The target is an RNA-binding S4 domain-containing protein from Hyphomicrobiales.

Target sequence: MAASARAKRPTPIRLSPSSPRSSNSLKTPSSASALRDPLDSQRVDKWLWHARVVRTRSAATALAAAGYVRVNGTRVAAGQAVRRGDVVTVALDRSVRVMAVQDFSERRGDSTRARGLYRAVRA

Starting minibinder sequence: SWKEYIRELKRMKREFKDDDEEGREFVKKIDKFIEKIERNEDEEDEKMQNRLAKEMWNIWNLADKIKEERRRRRQ

Modelled complex:
């Protein structure tokens, strides 16, 4: 029961149902070159997982669903797309992280790649 | 940058102007926070930066609660 949800993204083969109109057009399911195409946006839950802000994709989804993720000051759902220059703020157990989105990756990379996805926002 | 947050906080003050007692108290809280940010604008201390971020987070949450209460009152 729970095992099937954990190893596999819920609907990886379909485009998200009518998510925000601005960002889904870059997804080309027929192209193996998706790894080479530059992304212009990404779901915030996936981005948080790729940025290694959370350990698992499902933790990112739960965090957003619980109201602990804001984009440009507004609470957002897990499927909200973020773009370069957006400011993502996440409330964690002992800290609040404020990150300007710099880049996206097709895969979750190592720590060095993850740090390149954002710039920490500070005074 | 924190300049963007100060701009947003000032916009919140106008949105939550002294419409009622709750709004007035919220505006006072915003004023105090702007002062704290300006006083610590060049602070490099990671602990202080995290405290400021937590306070901003709490400000956003309170703004949302007040907006929801006002919306419900108009229904």
């Amino acid at each position: 029961m729970a095992a099937s949800a954990r190893a596999k993204r819920p609907t990886p083969i379909r485009l998200s149902p009518s998510s925000p109109r601005s960002s889904n057009s870059l997804k080309t399911p027929s192209s193996a070159s998706a790894l080479r195409d530059p992304l212009d946006s990404q779901r915030v839950d996936k981005w948080l997982w790729h940025a290694r802000v959370v350990r698992t994709r499902s933790a990112a989804t739960a965090l957003a669903a619980a109201g602990y993720v804001r984009v440009n000051g507004t609470r957002v759902a897990a499927g909200q797309a973020v773009r370069r220059g957006d400011v993502v703020t996440v409330a964690l157990d002992r800290s609040v992280r404020v990150m300007a989105v710099q880049d996206f990756s097709e895969r979750r990379g190592d720590s060095t790649r993850a740090r390149g996805l954002y710039r920490a926002v500070r005074a | 940058s924190w300049k963007e947050y100060i701009r947003e906080l000032k916009r919140m003050k106008r949105e939550f102007k002294d419409d009622d007692e709750e709004g007035r108290e919220f505006v006072k809280k915003i004023d105090k926070f702007i002062e704290k940010i300006e006083r610590n604008e060049d602070e490099e201390d990671e602990k202080m930066q995290n405290r400021l971020a937590k306070e901003m987070w709490n400000i956003w949450n309170l703004a949302d609660k007040i907006k929801e209460e006002r919306r419900r009152r108009r229904q």

Every structure and binding outcome here is a computer prediction, and none has been measured in an experiment.

Does the mutant with binder swaps Y5W, N50L, W57F and D64A count as stronger, weaker or unchanged? Much weaker, by prediction. In the starting design, binder Y5 rests on target V98, binder N50 hydrogen-bonds to the backbone of target V96, binder W57 covers a patch around target Y68 and T89, and binder D64 forms salt bridges with target R70 and R75. The mutant cannot be placed reliably on the target, and no single swap can be blamed. The starting design remains the incumbent, the best so far and the base for the next mutant.

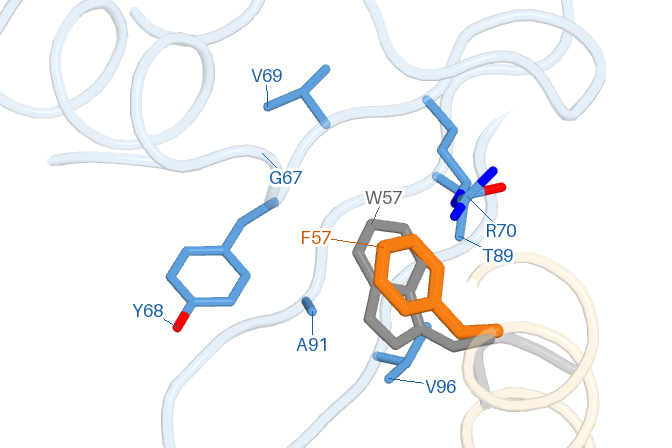
W57F laid onto the earlier design's pose near target Y68, R70, T89 and A91, with the old side chain gray, the new one orange and target residues blue. Throughout, dashed lines are the polar contacts of just the one model drawn; the text goes by what most predictions agree on, which may be fewer bonds.

Would you expect W2D, K54L, W57Y and W60L to loosen the binder's hold? Yes, the predicted hold loosens greatly, with no dependable binding position. In the incumbent, W2 lies against target R122 and A123, K54 hydrogen-bonds to the backbone of target R94, and W57 and W60 both meet target R70 and T89. Giving up so much aromatic surface at once may be the trouble.

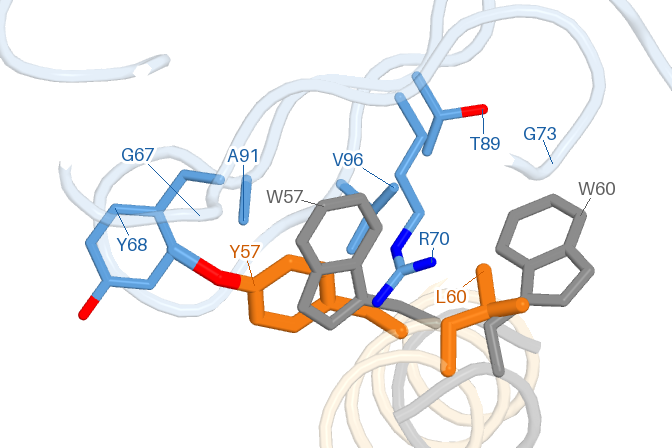
W57Y and W60L beside target Y68, R70, G73 and T89.

Is binding enhanced by E44K and N50D? No, predicted binding is essentially unaltered, so the incumbent stays. Binder D50 gives up the asparagine's contacts with target S95 and V96 and only grazes target R122, while binder position 44 loses its faint touch on that arginine. Elsewhere, binder E4 gains a salt bridge to target R119 and binder Y5 reaches target V121, which may offset the losses.

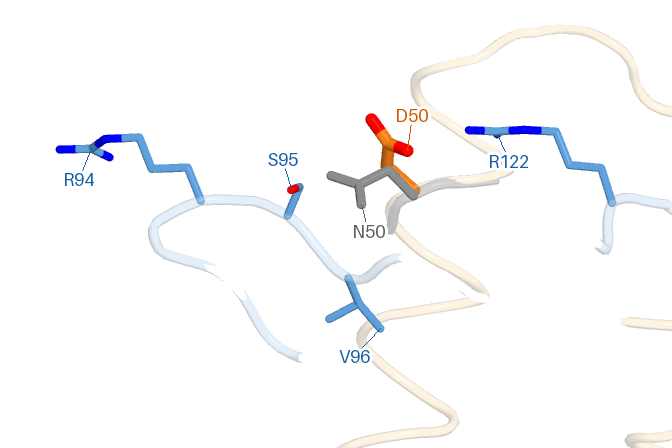
N50D with target R94, S95, V96 and R122.

Does binding get worse or better with S1M and E43I? Worse, the prediction says. Binder M1 settles against target R122, whereas the serine only brushes target V121. Binder position 43 loses a slight contact with target A123, and binder K54 leaves target S95. These small shifts do not clearly explain the decline.

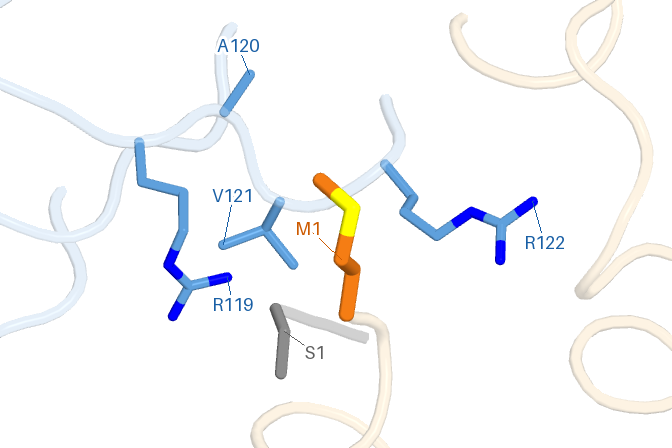
S1M near target V121 and R122, with the old binder laid onto the new pose.

Where does the Y5Q and E41F mutant belong: stronger, weaker or no change? Far weaker, as computed. In the incumbent, Y5 sits on target V98, and E41, in a loop, just reaches target A123. The mutant has no trustworthy placement. Polar glutamine may be a poor partner for valine, though the new phenylalanine could also be responsible.

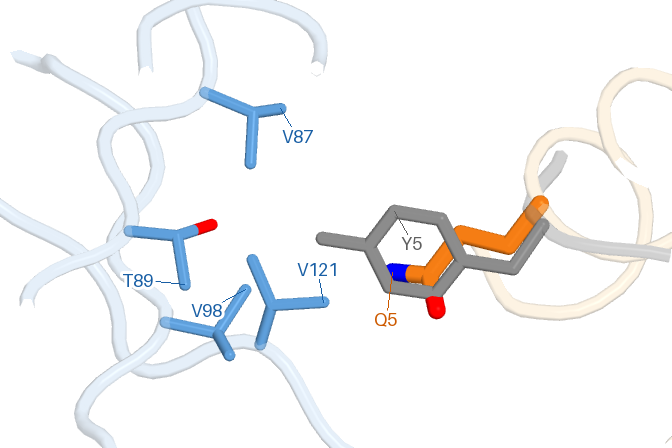
Y5Q laid onto the earlier design's pose, near target V87, V98 and V121.

Should Y5L with E41F loosen the hold? Yes, the modelled hold loosens sharply, again without a reliable complex. A hydrophobic replacement for the binder tyrosine on target V98 brings no rescue. The tyrosine's shape or hydroxyl may matter, but this mutant and the previous one share E41F, so the cause stays open.

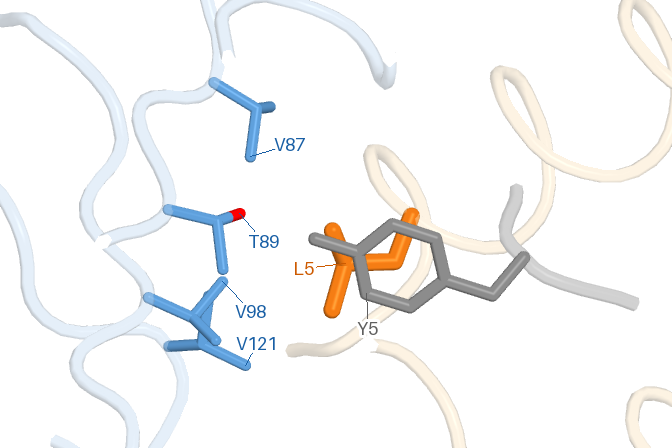
Y5L with target V87, T89, V98 and V121.

Do W2D and D64S enhance binding? No, predicted binding is greatly diminished, and the binder's position becomes uncertain. The swaps remove the ring lying against target R122 and A123 and the negative charge paired with target R70 and R75. Either loss could plausibly account for the result.

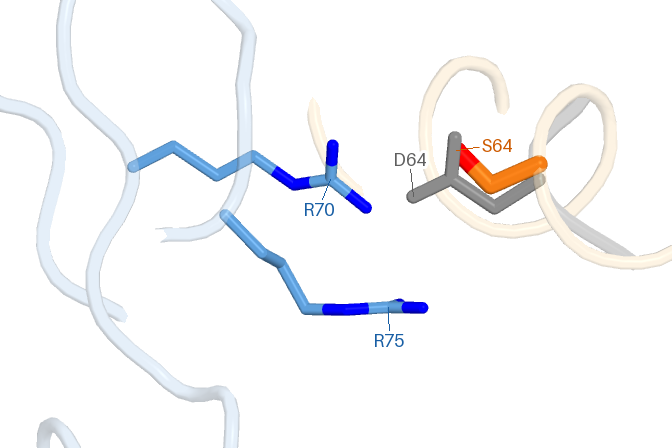
D64S laid onto the earlier design's pose, beside target R70 and R75.

Is binding likely to be better or worse with N50D and D64E? Much worse, by prediction, with no convincing fit to the target. The incumbent's N50 contacts target S95 and V96, and its D64 pairs with target R70 and R75. Since N50D is tolerated alongside E44K, suspicion falls on D64E, which keeps the charge but lengthens the side chain. That swap is not tested alone, however.

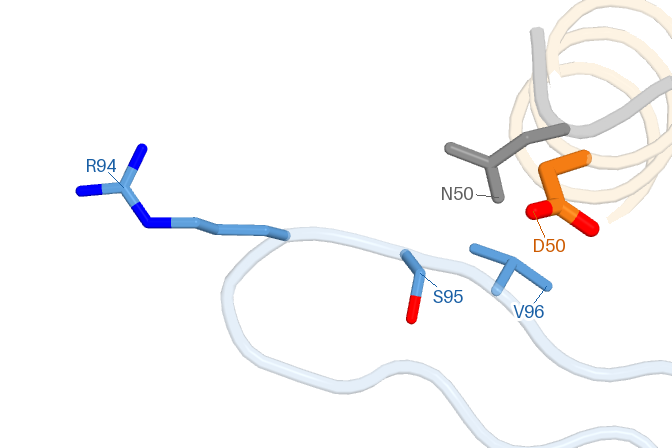
N50D laid onto the earlier design's pose, near target R94, S95 and V96.

Do W2Y and I37V make a stronger binder, a weaker one, or no difference? A stronger one, as predicted, and it becomes the incumbent. Binder Y2 keeps the tryptophan's contact with target A123 and forms a hydrogen bond between its own backbone and that of target R122. Binder V37 brushes target A123, where the isoleucine has no steady contact. Binder E4 also gains a salt bridge to target R119, and binder Y5 shifts from target V98 to V121. The smaller ring may let the first helix sit better along the target's tail.

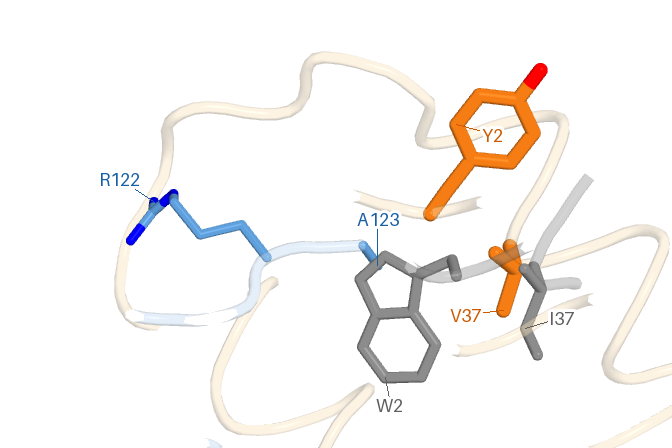
W2Y and I37V beside target R122 and A123.

Would E4R, Y5M, E43D and K54R loosen the new incumbent's hold? Yes, the computed hold loosens a great deal. Binder R4 touches target V87 but loses the glutamate's salt bridge to target R119, as expected from reversing the charge. Binder M5 loses target V121, binder D43 has no steady contact, and binder R54 only skims target R94 and V96. The backbone bond from binder Y2 also disappears, suggesting a broad loss of grip on the tail.

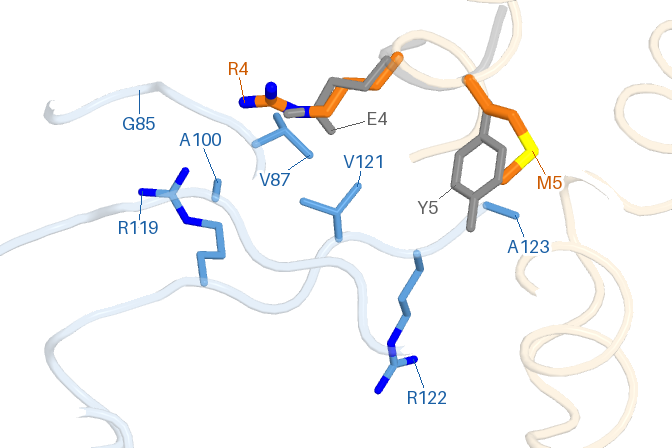
E4R and Y5M among target V87, R119, V121 and A123.

Is binding enhanced by Y2W, Y5F, E43L and A53Q? No, it is predicted to fall steeply, and no reliable arrangement emerges. In the incumbent, Y2, Y5 and, faintly, E43 meet the target's tail, while A53 sits against target V96. Glutamine may crowd a spot that suits alanine, but its effect cannot be separated from the others.

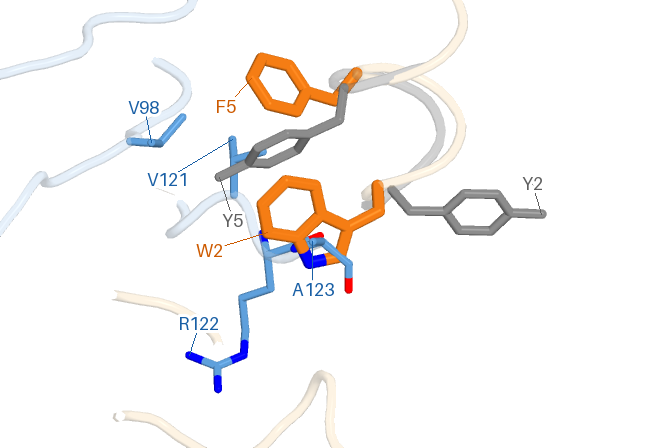
Y5F and Y2W laid onto the earlier design's pose, near target V98, V121, R122 and A123.

Can you tell whether N50Q and W60Q make binding worse or better? Better, according to the prediction, and both swaps carry forward. Binder Q50 keeps the contact with target S95 and the hydrogen bond to the target's V96 backbone, though not the one to target R94. Binder Q60 gives up the tryptophan's contacts with target G73 and T89 but stays against target R70, now bonding to it through the binder backbone. Binder Y5 regains target V98, so a small reseating may contribute, even though binder Y2 loses its backbone bond.

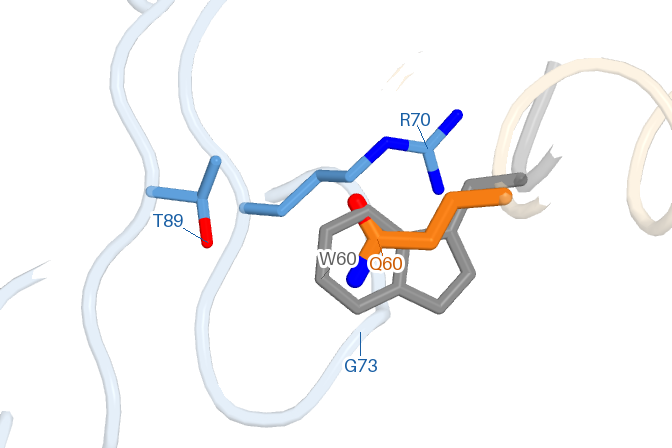
W60Q with target R70, G73 and T89.

Which bin suits E4L with Y5F: stronger, weaker or no change? Weaker, by a wide predicted margin. Binder F5 still meets target V98 and V121, as the tyrosine does. Binder L4 turns to target V98, M99 and A100, giving up the glutamate's contacts with target V87 and V121 and its salt bridge to target R119. The lost charge pair is a likely cause, although the missing tyrosine hydroxyl may also count.

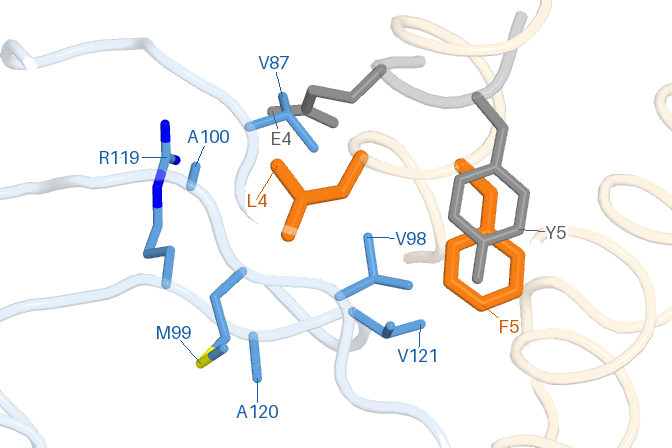
E4L and Y5F among target V98, A100, R119 and V121.

Would you expect E41M and M56F to loosen the hold? No, the modelled hold tightens, and this mutant becomes the incumbent. Binder position 41 only grazes target A123 before and after. Binder F56 reaches target V98, whereas the methionine has no steady contact, so the ring plausibly adds hydrophobic cover to this strand. Binder Y2 also recovers its backbone bond with target R122.

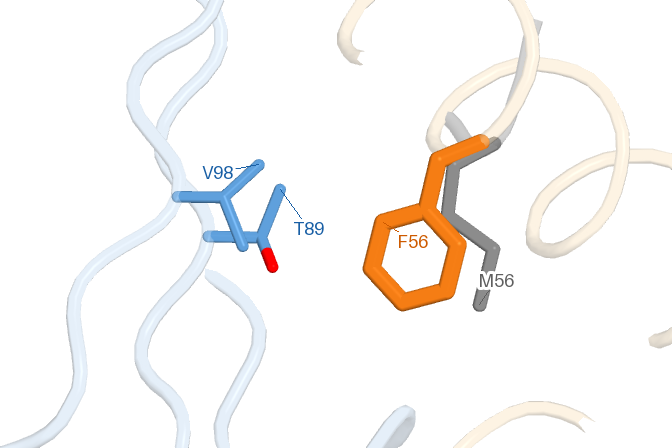
M56F beside target T89 and V98.

Does the Y2N and Y5M mutant enhance binding? No, computed binding is much diminished. Binder N2 loses the tyrosine's hold on target R122 and A123, and binder M5 meets target V96 in place of V98, V121 and R122. Binder Q49 lets go of the tail as well. The aromatic pair seems to help hold that end of the target in place.

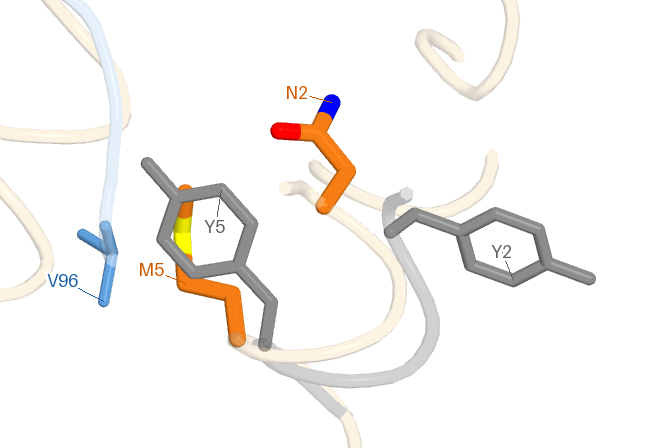
Y5M and Y2N with target V96, the old binder laid onto the new pose.

Does binding get worse or better with E8V, D42G, N61V and A63R? Better, in the prediction, and these swaps join the incumbent. Binder V8 keeps the contacts with target N72 and V87, and may suit that valine better than glutamate does. Binder G42 retains a backbone bond with target A123. Binder V61 loses the asparagine's hydrogen bonds to target R70 and R75, while binder R63 gains one to the backbone of target G73, despite lying near the like charge of target R70. No single swap can take the credit.

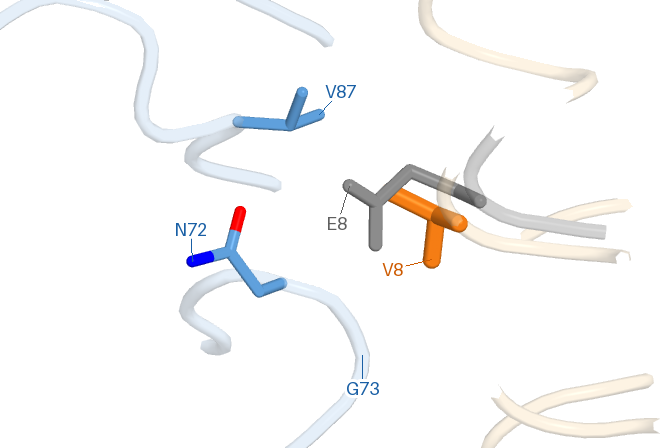
E8V beside target N72, G73 and V87.

Is the V8I and W57F mutant stronger, weaker or unchanged? About unchanged, as predicted, so the incumbent stays. Binder I8 meets target N72 and V87 just as the valine does, and binder F57 keeps the tryptophan's contacts with target Y68, R70, T89, A91 and V96. Both sites appear to tolerate a modest change in hydrophobic size, at least together.

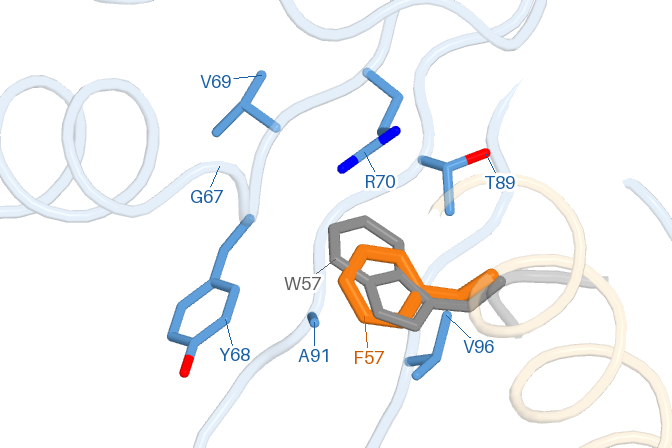
W57F against target Y68, R70, T89, A91 and V96.

Which design comes out best overall? It is the one carrying W2Y, E8V, I37V, E41M, D42G, N50Q, M56F, W60Q, N61V and A63R. It is predicted to bind far better than the start, with a confidently modelled interface.

Its sequence: SYKEYIRVLKRMKREFKDDDEEGREFVKKIDKFIEKVERNMGEEDEKMQQRLAKEFWNIQVLRDKIKEERRRRRQ

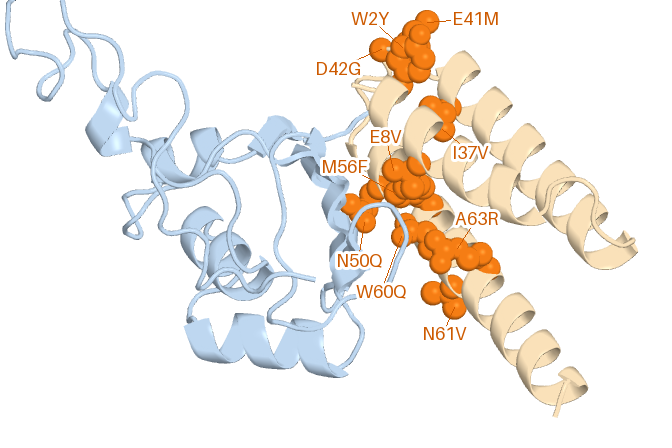
The whole final complex, with the target pale blue, the binder pale orange and side chains that differ from the start as orange spheres.

What does this target want from a binder? The predictions favor hydrophobic cover for its strands and backbone hydrogen bonds to its tail. On the binder's first helix, that means tyrosine at 2 against target R122 and A123, glutamate at 4 paired with target R119, tyrosine at 5 over target V98 and V121, and a branched hydrophobic residue at 8 beside target V87. Binder G42 and Q49 bond to the backbone of target A123, and binder E46 pairs with target R122.

Further along the third helix, the predictions favor an amide at 50 for the target's V96 backbone, alanine at 53 against the same valine, phenylalanine at 56 on target V98, and tryptophan or phenylalanine at 57 over the patch around target Y68. Around target R70 and G73, the preferred binder has glutamine at 60, arginine at 63 and aspartate at 64.

The predictions argue against replacing binder Y5, E4 or D64, or putting a small polar residue at position 2. Every mutant that does so fares far worse, although each carries other swaps too, so these remain inferences from combinations.